# Tuning a nanobody against a bacterial plasmid stabilization system protein

The starting design is a 120-residue nanobody (VHH) that meets its target, a bacterial plasmid stabilization system protein, mainly through CDR3. Every structure and binding outcome here is computed, and none comes from an experiment.

Target: MPEAVEDTGRLINFLQEKNPEAAVRAAQALQKGTNTLSTFPELGHSMNDGTERREFFIPFGAGSYVLRYIISEQTLVIVRVWHSRENRK

Starting design: QVQLQESGGGLVQAGGSLRLSCAASGSISNIILMGWYRQAPGKQRELVAHSDEGDDIAYADSVKGRFTISRDNAKNTVYLQMNSLKPEDTAVYYCNAQIRISIFVYRFYWGQGTQVTVSS

Co-folded model of the target and the binder:
Amino acid sequence: MPEAVEDTGRLINFLQEKNPEAAVRAAQALQKGTNTLSTFPELGHSMNDGTERREFFIPFGAGSYVLRYIISEQTLVIVRVWHSRENRK
Amino acid sequence: QVQLQESGGGLVQAGGSLRLSCAASGSISNIILMGWYRQAPGKQRELVAHSDEGDDIAYADSVKGRFTISRDNAKNTVYLQMNSLKPEDTAVYYCNAQIRISIFVYRFYWGQGTQVTVSS
Repeated sequence: MPEAVEDTGRLINFLQEKNPEAAVRAAQALQKGTNTLSTFPELGHSMNDGTERREFFIPFGAGSYVLRYIISEQTLVIVRVWHSRENRK
Repeated sequence: QVQLQESGGGLVQAGGSLRLSCAASGSISNIILMGWYRQAPGKQRELVAHSDEGDDIAYADSVKGRFTISRDNAKNTVYLQMNSLKPEDTAVYYCNAQIRISIFVYRFYWGQGTQVTVSS
């Protein structure tokens, strides 16, 4: 999704400027985490906000990346990506 | 579009063996993972085994040592060899294929399911 692409670019660029090796590991963690989520879509938690949205946490460093996603029988779509220390809506 | 064709299910006595097959056809070039799930009456569907293109294999704990997944990439076919079958293995077994459209979008394809019944 466009927002998830922009979210990921923002998060990786933040690390790239400070610690390029950490940026590589973050990108790898995100890709591994999204593959894991596709295999086990129920690993995340419902947002309990009356929507079908769910969140899955990928440990990284002292925090986590948060994948917000929607699943159906036929698809998994990641709609947003945040770091656990961000204000997300 | 991906179509999955399952075969090999049936009725077998406890301690017996079955081999399931699932052939994928259609737009198959982007399949990143194939596997088997099962669903017994009144239970949630659960992973049995899966194999990705990198030969990473995972099994549910309940089938480790008894079931073996294998994959023939030239034929786009996945197999599940089921040995030492128990009545608890009775379920509909579904083939699954996953295609990554992008890092953020995955598509799942499912077979129609094949019944495995293990009698005591």

Numbering runs sequentially along each chain. The binder's Phe104, Tyr106 and Phe108 form backbone hydrogen bonds with the target's Ile78, Leu76 and Gln74, pairing CDR3 with a target strand. Beside it, the binder's Gln98 and Arg100 reach a target helix at Ser38 and Asn35, while its Tyr37, Leu47 and His50 meet target Thr39 and Phe40.

Each candidate changes binder residues in the running best, initially the starting design.

## F104Y + Y106H

Q: Phe104 lies against target Ala4, Val5, Ile78 and Val81, and Tyr106 hydrogen-bonds to target Thr34 and Asn35. Is F104Y + Y106H predicted to strengthen or weaken binding?

A: Predicted to weaken it. The candidate has no reliable placement, so contacts cannot show which change is responsible.

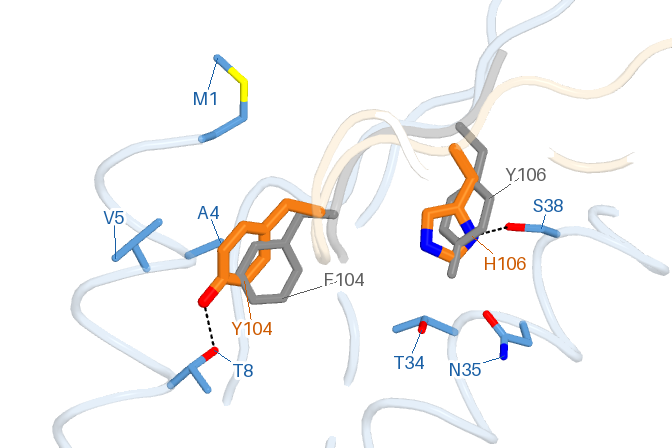
F104Y + Y106H near target Ala4, Val5, Thr34 and Asn35, with old side chains gray, new ones orange and target residues blue. Throughout, dashed lines are the polar contacts of just the one model drawn; the text follows the consensus of the predictions, so the two can differ.

## F104Y + F108R

Q: Phe104 occupies that largely nonpolar patch, while Phe108 covers target Ser38, Pro41 and Gln74 to Leu76. Is F104Y + F108R predicted to be better, worse or the same as the running best?

A: Better, and it becomes the running best. Tyr104 keeps the patch, reaches target Thr34 and hydrogen-bonds to target Thr8. Arg108 trades ring contacts for a hydrogen bond to the target's Thr39 backbone. Either new bond may help.

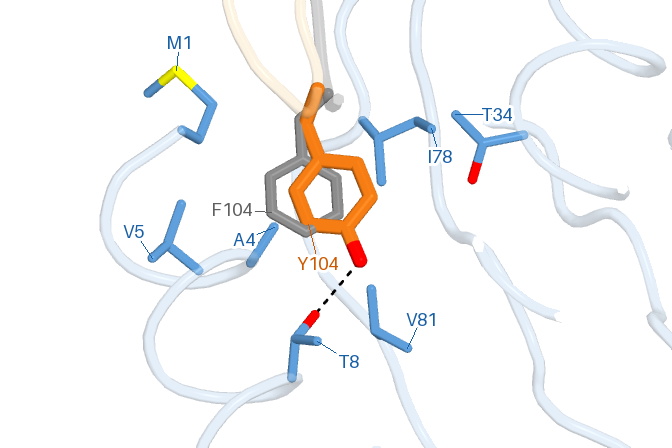
F104Y among target Ala4, Val5, Thr8, Ile78 and Val81.

## R100Y + Y104M

Q: Arg100 now only grazes target Gln31 and Asn35, whereas Tyr104 is well embedded. What is the expected effect of R100Y + Y104M?

A: Strongly unfavourable, with no dependable pose. Methionine lacks the ring and hydroxyl, which may matter, though the change at 100 could contribute.

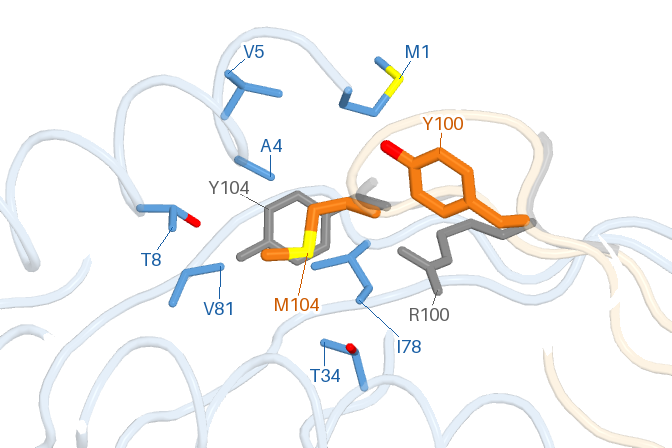
R100Y + Y104M, with target Val5, Thr8 and Ile78.

## Y104F + Y106K

Q: Tyr104 bonds to target Thr8, and Tyr106 bonds to target Asn35 while resting on Thr34, Ser38 and Leu76. Should Y104F + Y106K strengthen or weaken predicted binding?

A: Weaken it greatly. The pose is uncertain. Phenylalanine served at 104 in the starting design, so it alone is an unlikely explanation.

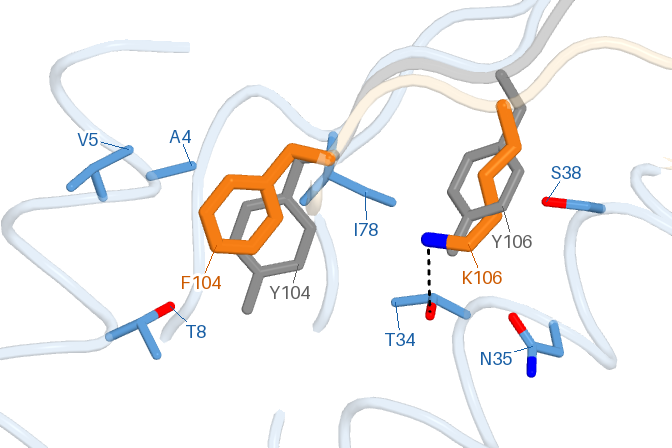
Y104F + Y106K near target Thr8, Thr34 and Asn35.

## I32N + Y106L

Q: Ile32 in CDR1 brushes target Asn35 and Ser38, and Tyr106 spans helix and strand. How does I32N + Y106L compare in predicted binding?

A: It is worse. Asn32 gains a hydrogen bond to target Asn35, but Leu106 cannot make one and keeps only its Ser38 contact and backbone pairing. The binder's Leu33 and His50 also lose contacts, so the losses plausibly outweigh the gain.

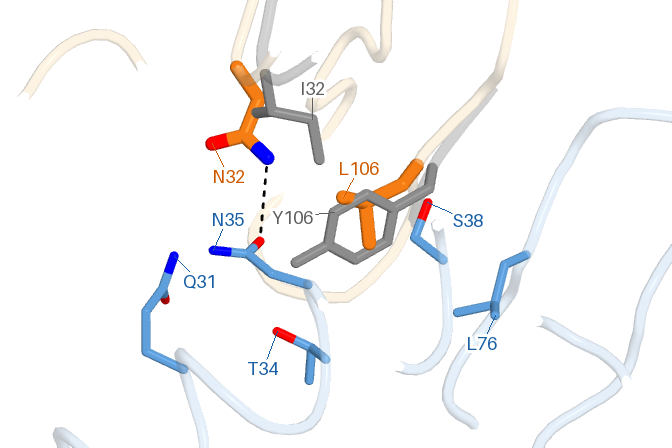
I32N + Y106L beside target Asn35, Ser38 and Leu76.

## R100Q + Y106G

Q: Arg100 is peripheral, while Tyr106 sits in the middle of the paired strand. How does R100Q + Y106G affect modelled binding?

A: Binding suffers badly, and no pose is trustworthy. Glycine removes the side chain and adds flexibility, which could loosen the strand.

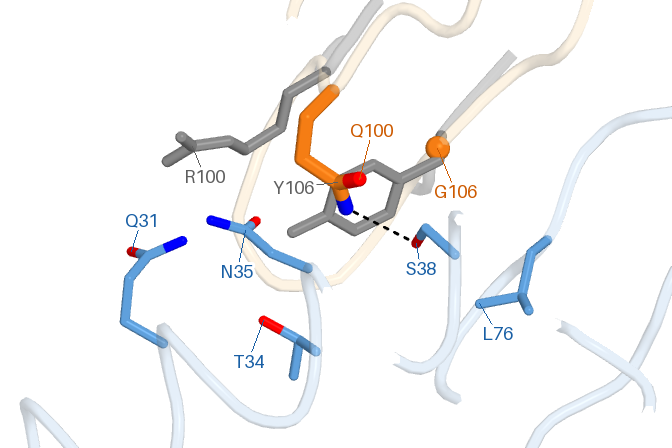
R100Q + Y106G near target Gln31, Asn35 and Leu76.

## Q98G + R108K

Q: Gln98 bonds to the target's Ser38 backbone, and Arg108 to its Thr39 backbone. Is Q98G + R108K predicted to strengthen or weaken binding?

A: Neither; predicted binding stays about the same, and the running best stands. Gly98 loses contact, while Lys108 reproduces arginine's bonds. This suggests that glutamine adds little and that another long, positive donor can serve at 108.

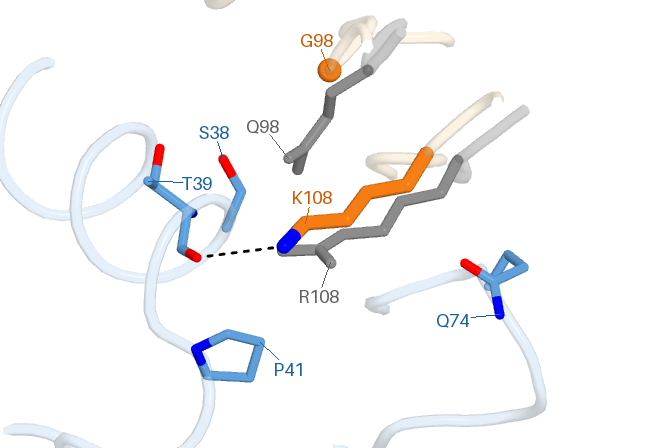
Q98G + R108K beside target Ser38, Thr39 and Gln74.

## A58L + Q98I

Q: Ala58 in CDR2 has no lasting target contact, and Gln98 leans on target Ser38. Is A58L + Q98I computed to be better, worse or the same?

A: Far better, and both changes carry forward. Ile98 sits against target Ser38 and Thr39, while Leu58 just reaches target Phe40. Nonpolar cover probably suits threonine's methyl group and the neighbouring ring, though the two contributions cannot be separated.

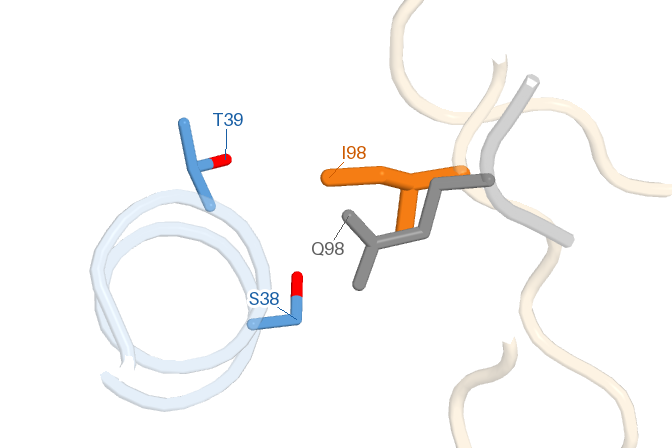
Q98I against target Ser38 and Thr39.

## Y104F + R108N

Q: Tyr104 and Arg108 bond to target Thr8 and the Thr39 backbone, at opposite ends of the paired strand. What does Y104F + R108N do to predicted binding?

A: It suffers heavily, and the placement becomes unreliable. Phenylalanine lacks the hydroxyl and asparagine may be too short, so both anchors could be lost.

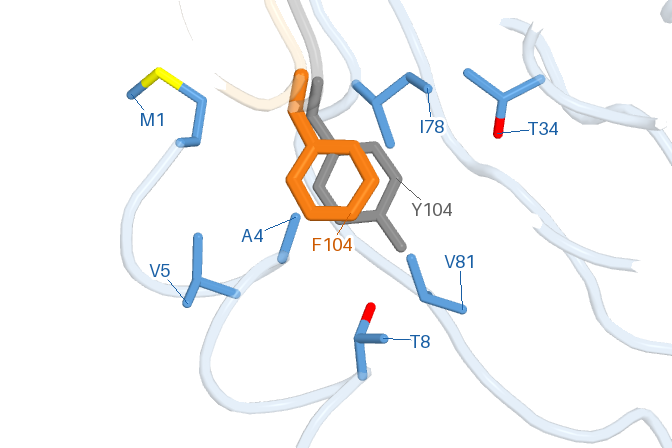
Y104F among target Val5, Thr8 and Ile78.

## R100H + R108P

Q: Arg100 skims target Gln31, and Arg108 also pairs its backbone with target Gln74. Would R100H + R108P be expected to strengthen or weaken binding?

A: Weaken it sharply, leaving no convincing pose. Proline has no backbone NH and fits strands poorly, making it the likelier cause.

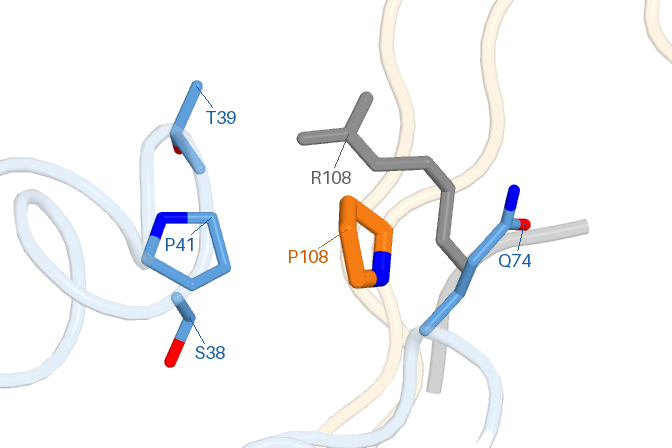
R108P near target Thr39, Pro41 and Gln74.

## L33F + R108I

Q: Leu33 in CDR1 and Arg108 both contact target Thr39. Where does L33F + R108I stand against the running best?

A: It is predicted to be far worse. Phe33 contacts target Asn35 instead, and Ile108 keeps the backbone pairing but cannot bond to Thr39. The binder's Tyr37 picks up that backbone bond, apparently without compensating, and its Trp110 loses a bond to target Gln74.

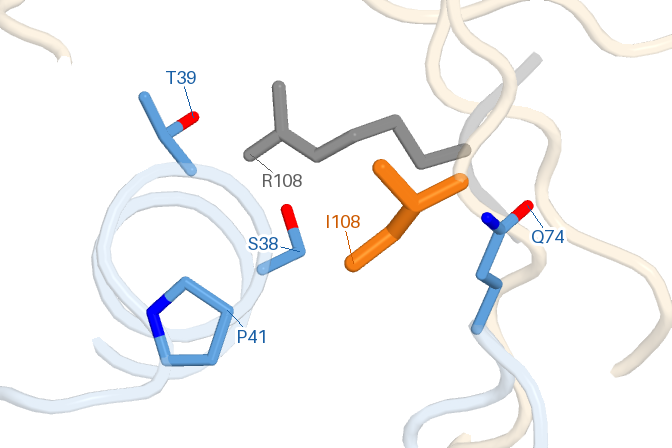
R108I near target Ser38, Thr39 and Gln74.

## V105Y + Y106P

Q: Val105 rests on target Val77, and Tyr106 pairs its backbone with target Leu76. What is the computed effect of V105Y + Y106P?

A: Very unfavourable, with no credible pose. Proline probably interrupts the pairing, and the bulkier Tyr105 may add crowding.

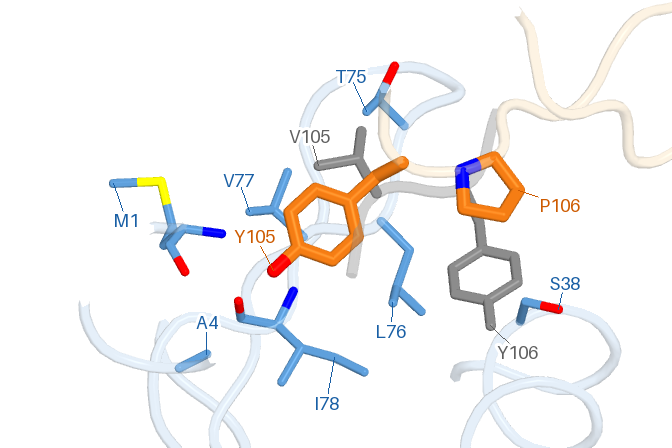
V105Y + Y106P laid onto the earlier design's pose, beside target Leu76, Val77 and Ile78.

## Y104N + Y106R

Q: Tyr104 fills the patch by target Val5, and Tyr106 bonds to target Thr34 and Asn35. Does Y104N + Y106R strengthen or weaken predicted binding?

A: Neither, so it is not kept. Asn104 touches target Pro2, Val5 and Ile78 and adds a bond to the Ile78 backbone. Arg106 keeps only its backbone pairing, while the binder's Glu53 bonds to target Gln31. With the pairing intact, neither ring seems indispensable.

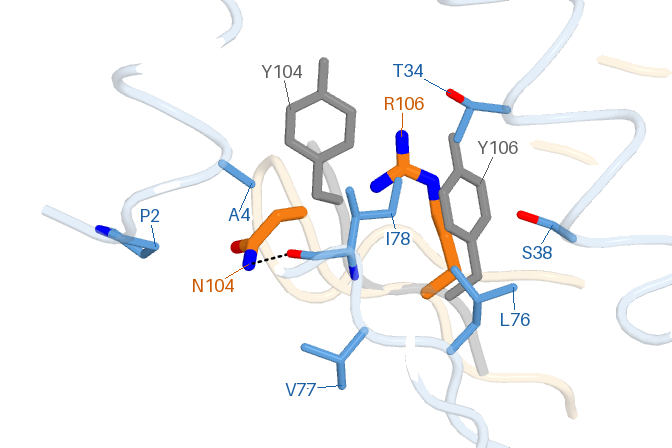
Y104N + Y106R near target Pro2, Leu76 and Ile78.

## Y106H + R107F

Q: Tyr106 bonds to the target helix, and Arg107 lightly touches target Gln74 and Thr75. Is Y106H + R107F modelled as better, worse or the same?

A: Worse. His106 bonds to target Ser38 instead of Thr34 and Asn35, and Phe107 meets target Thr75. The binder's Ile103 gains helix contacts, but its Tyr104 and Val105 lose target Val81 and Val77, hinting at a less favourable seating.

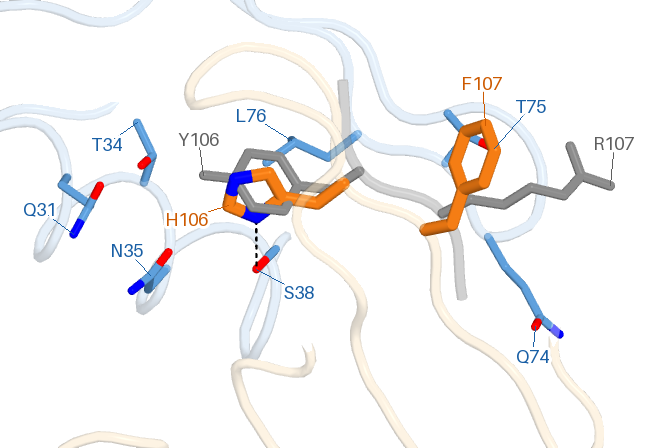
Y106H + R107F near target Asn35, Ser38 and Thr75.

## I32V + Y106S

Q: Ile32 and Tyr106 both contact target Asn35. What effect is I32V + Y106S expected to have?

A: An unfavourable one. Val32 preserves its contact, while Ser106 bonds to target Ser38 and keeps the backbone pairing. Serine is probably too short to reach Asn35 as well.

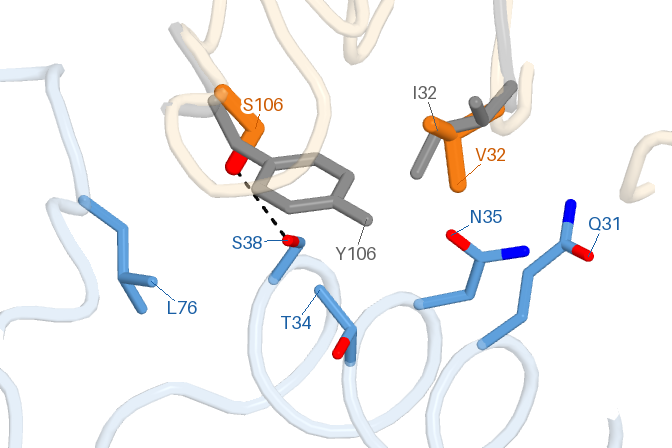
I32V + Y106S beside target Asn35 and Ser38.

## I98L + Y106R

Q: Ile98 covers target Ser38 and Thr39, and Tyr106 bonds to target Thr34 and Asn35. Is I98L + Y106R predicted to strengthen or weaken binding?

A: Neither, and the running best stays. Leu98 retains only Ser38. Arg106 bonds to target Gln31 and Asn35 and lies along Thr34 and Ser38, apparently an adequate substitute for tyrosine.

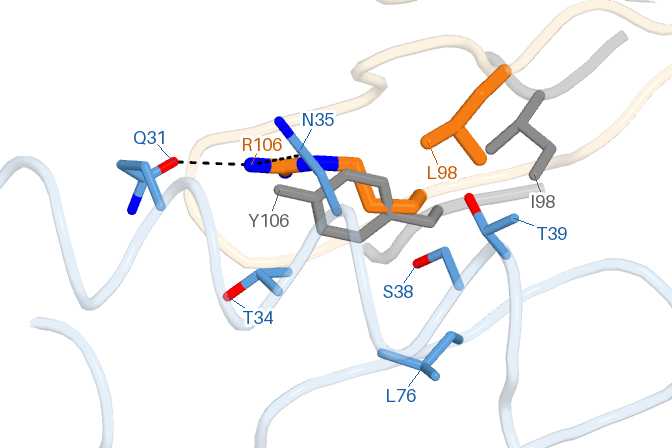
I98L + Y106R near target Gln31, Asn35, Ser38 and Thr39.

## S102A + Y106N

Q: Ser102 makes no consistent target contact, and Tyr106 touches target Thr34, Asn35, Ser38 and Leu76. Is S102A + Y106N predicted to be better, worse or the same?

A: Better, and it becomes the running best. Asn106 bonds to both Asn35 and Ser38 and keeps the backbone pairing, so its compact amide seems well matched to this polar helix face. Ala102 stays out of contact but could influence the loop, where Ile103 now meets target Val5.

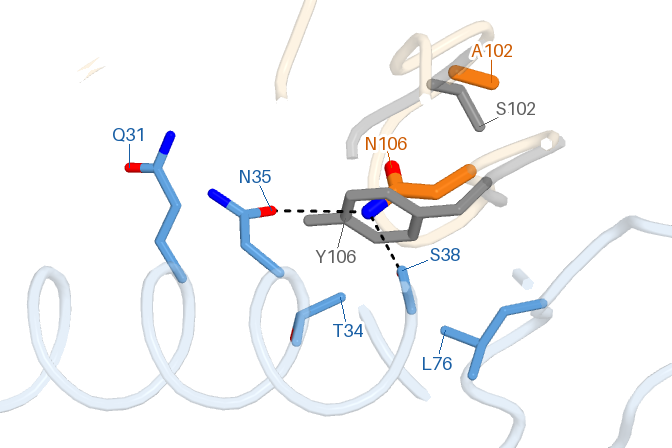
S102A + Y106N beside target Asn35, Ser38 and Leu76.

## The overall best

The best design carries A58L + Q98I + S102A + F104Y + Y106N + F108R. It has a confidently modelled interface and is predicted to bind far better than the starting design.

Final design: QVQLQESGGGLVQAGGSLRLSCAASGSISNIILMGWYRQAPGKQRELVAHSDEGDDILYADSVKGRFTISRDNAKNTVYLQMNSLKPEDTAVYYCNAIIRIAIYVNRRYWGQGTQVTVSS

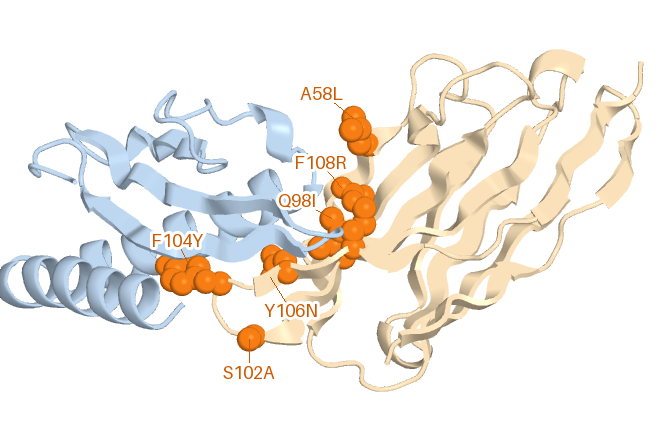
The final complex, with the target pale blue, the binder pale orange and side chains that differ from the start as orange spheres.

## What this target wants

The predictions favour a CDR3 strand whose positions 104, 106 and 108 pair with the backbone of target Ile78, Leu76 and Gln74. At 104 they favour tyrosine, which covers the nonpolar patch and bonds to target Thr8, although asparagine is tolerated alongside Arg106. At 106 they favour asparagine, bridging target Asn35 and Ser38, with tyrosine or arginine also workable. Position 108 suits a long, positive donor that reaches the target's Thr39 backbone. Nonpolar side chains at binder positions 98 and 58 appear to suit target Thr39 and Phe40.

The predictions disfavour proline or glycine in the paired strand, short or nonpolar replacements for Arg108, and leucine, serine, histidine or lysine at 106. Because all changes come in pairs, these preferences for individual positions remain inferences.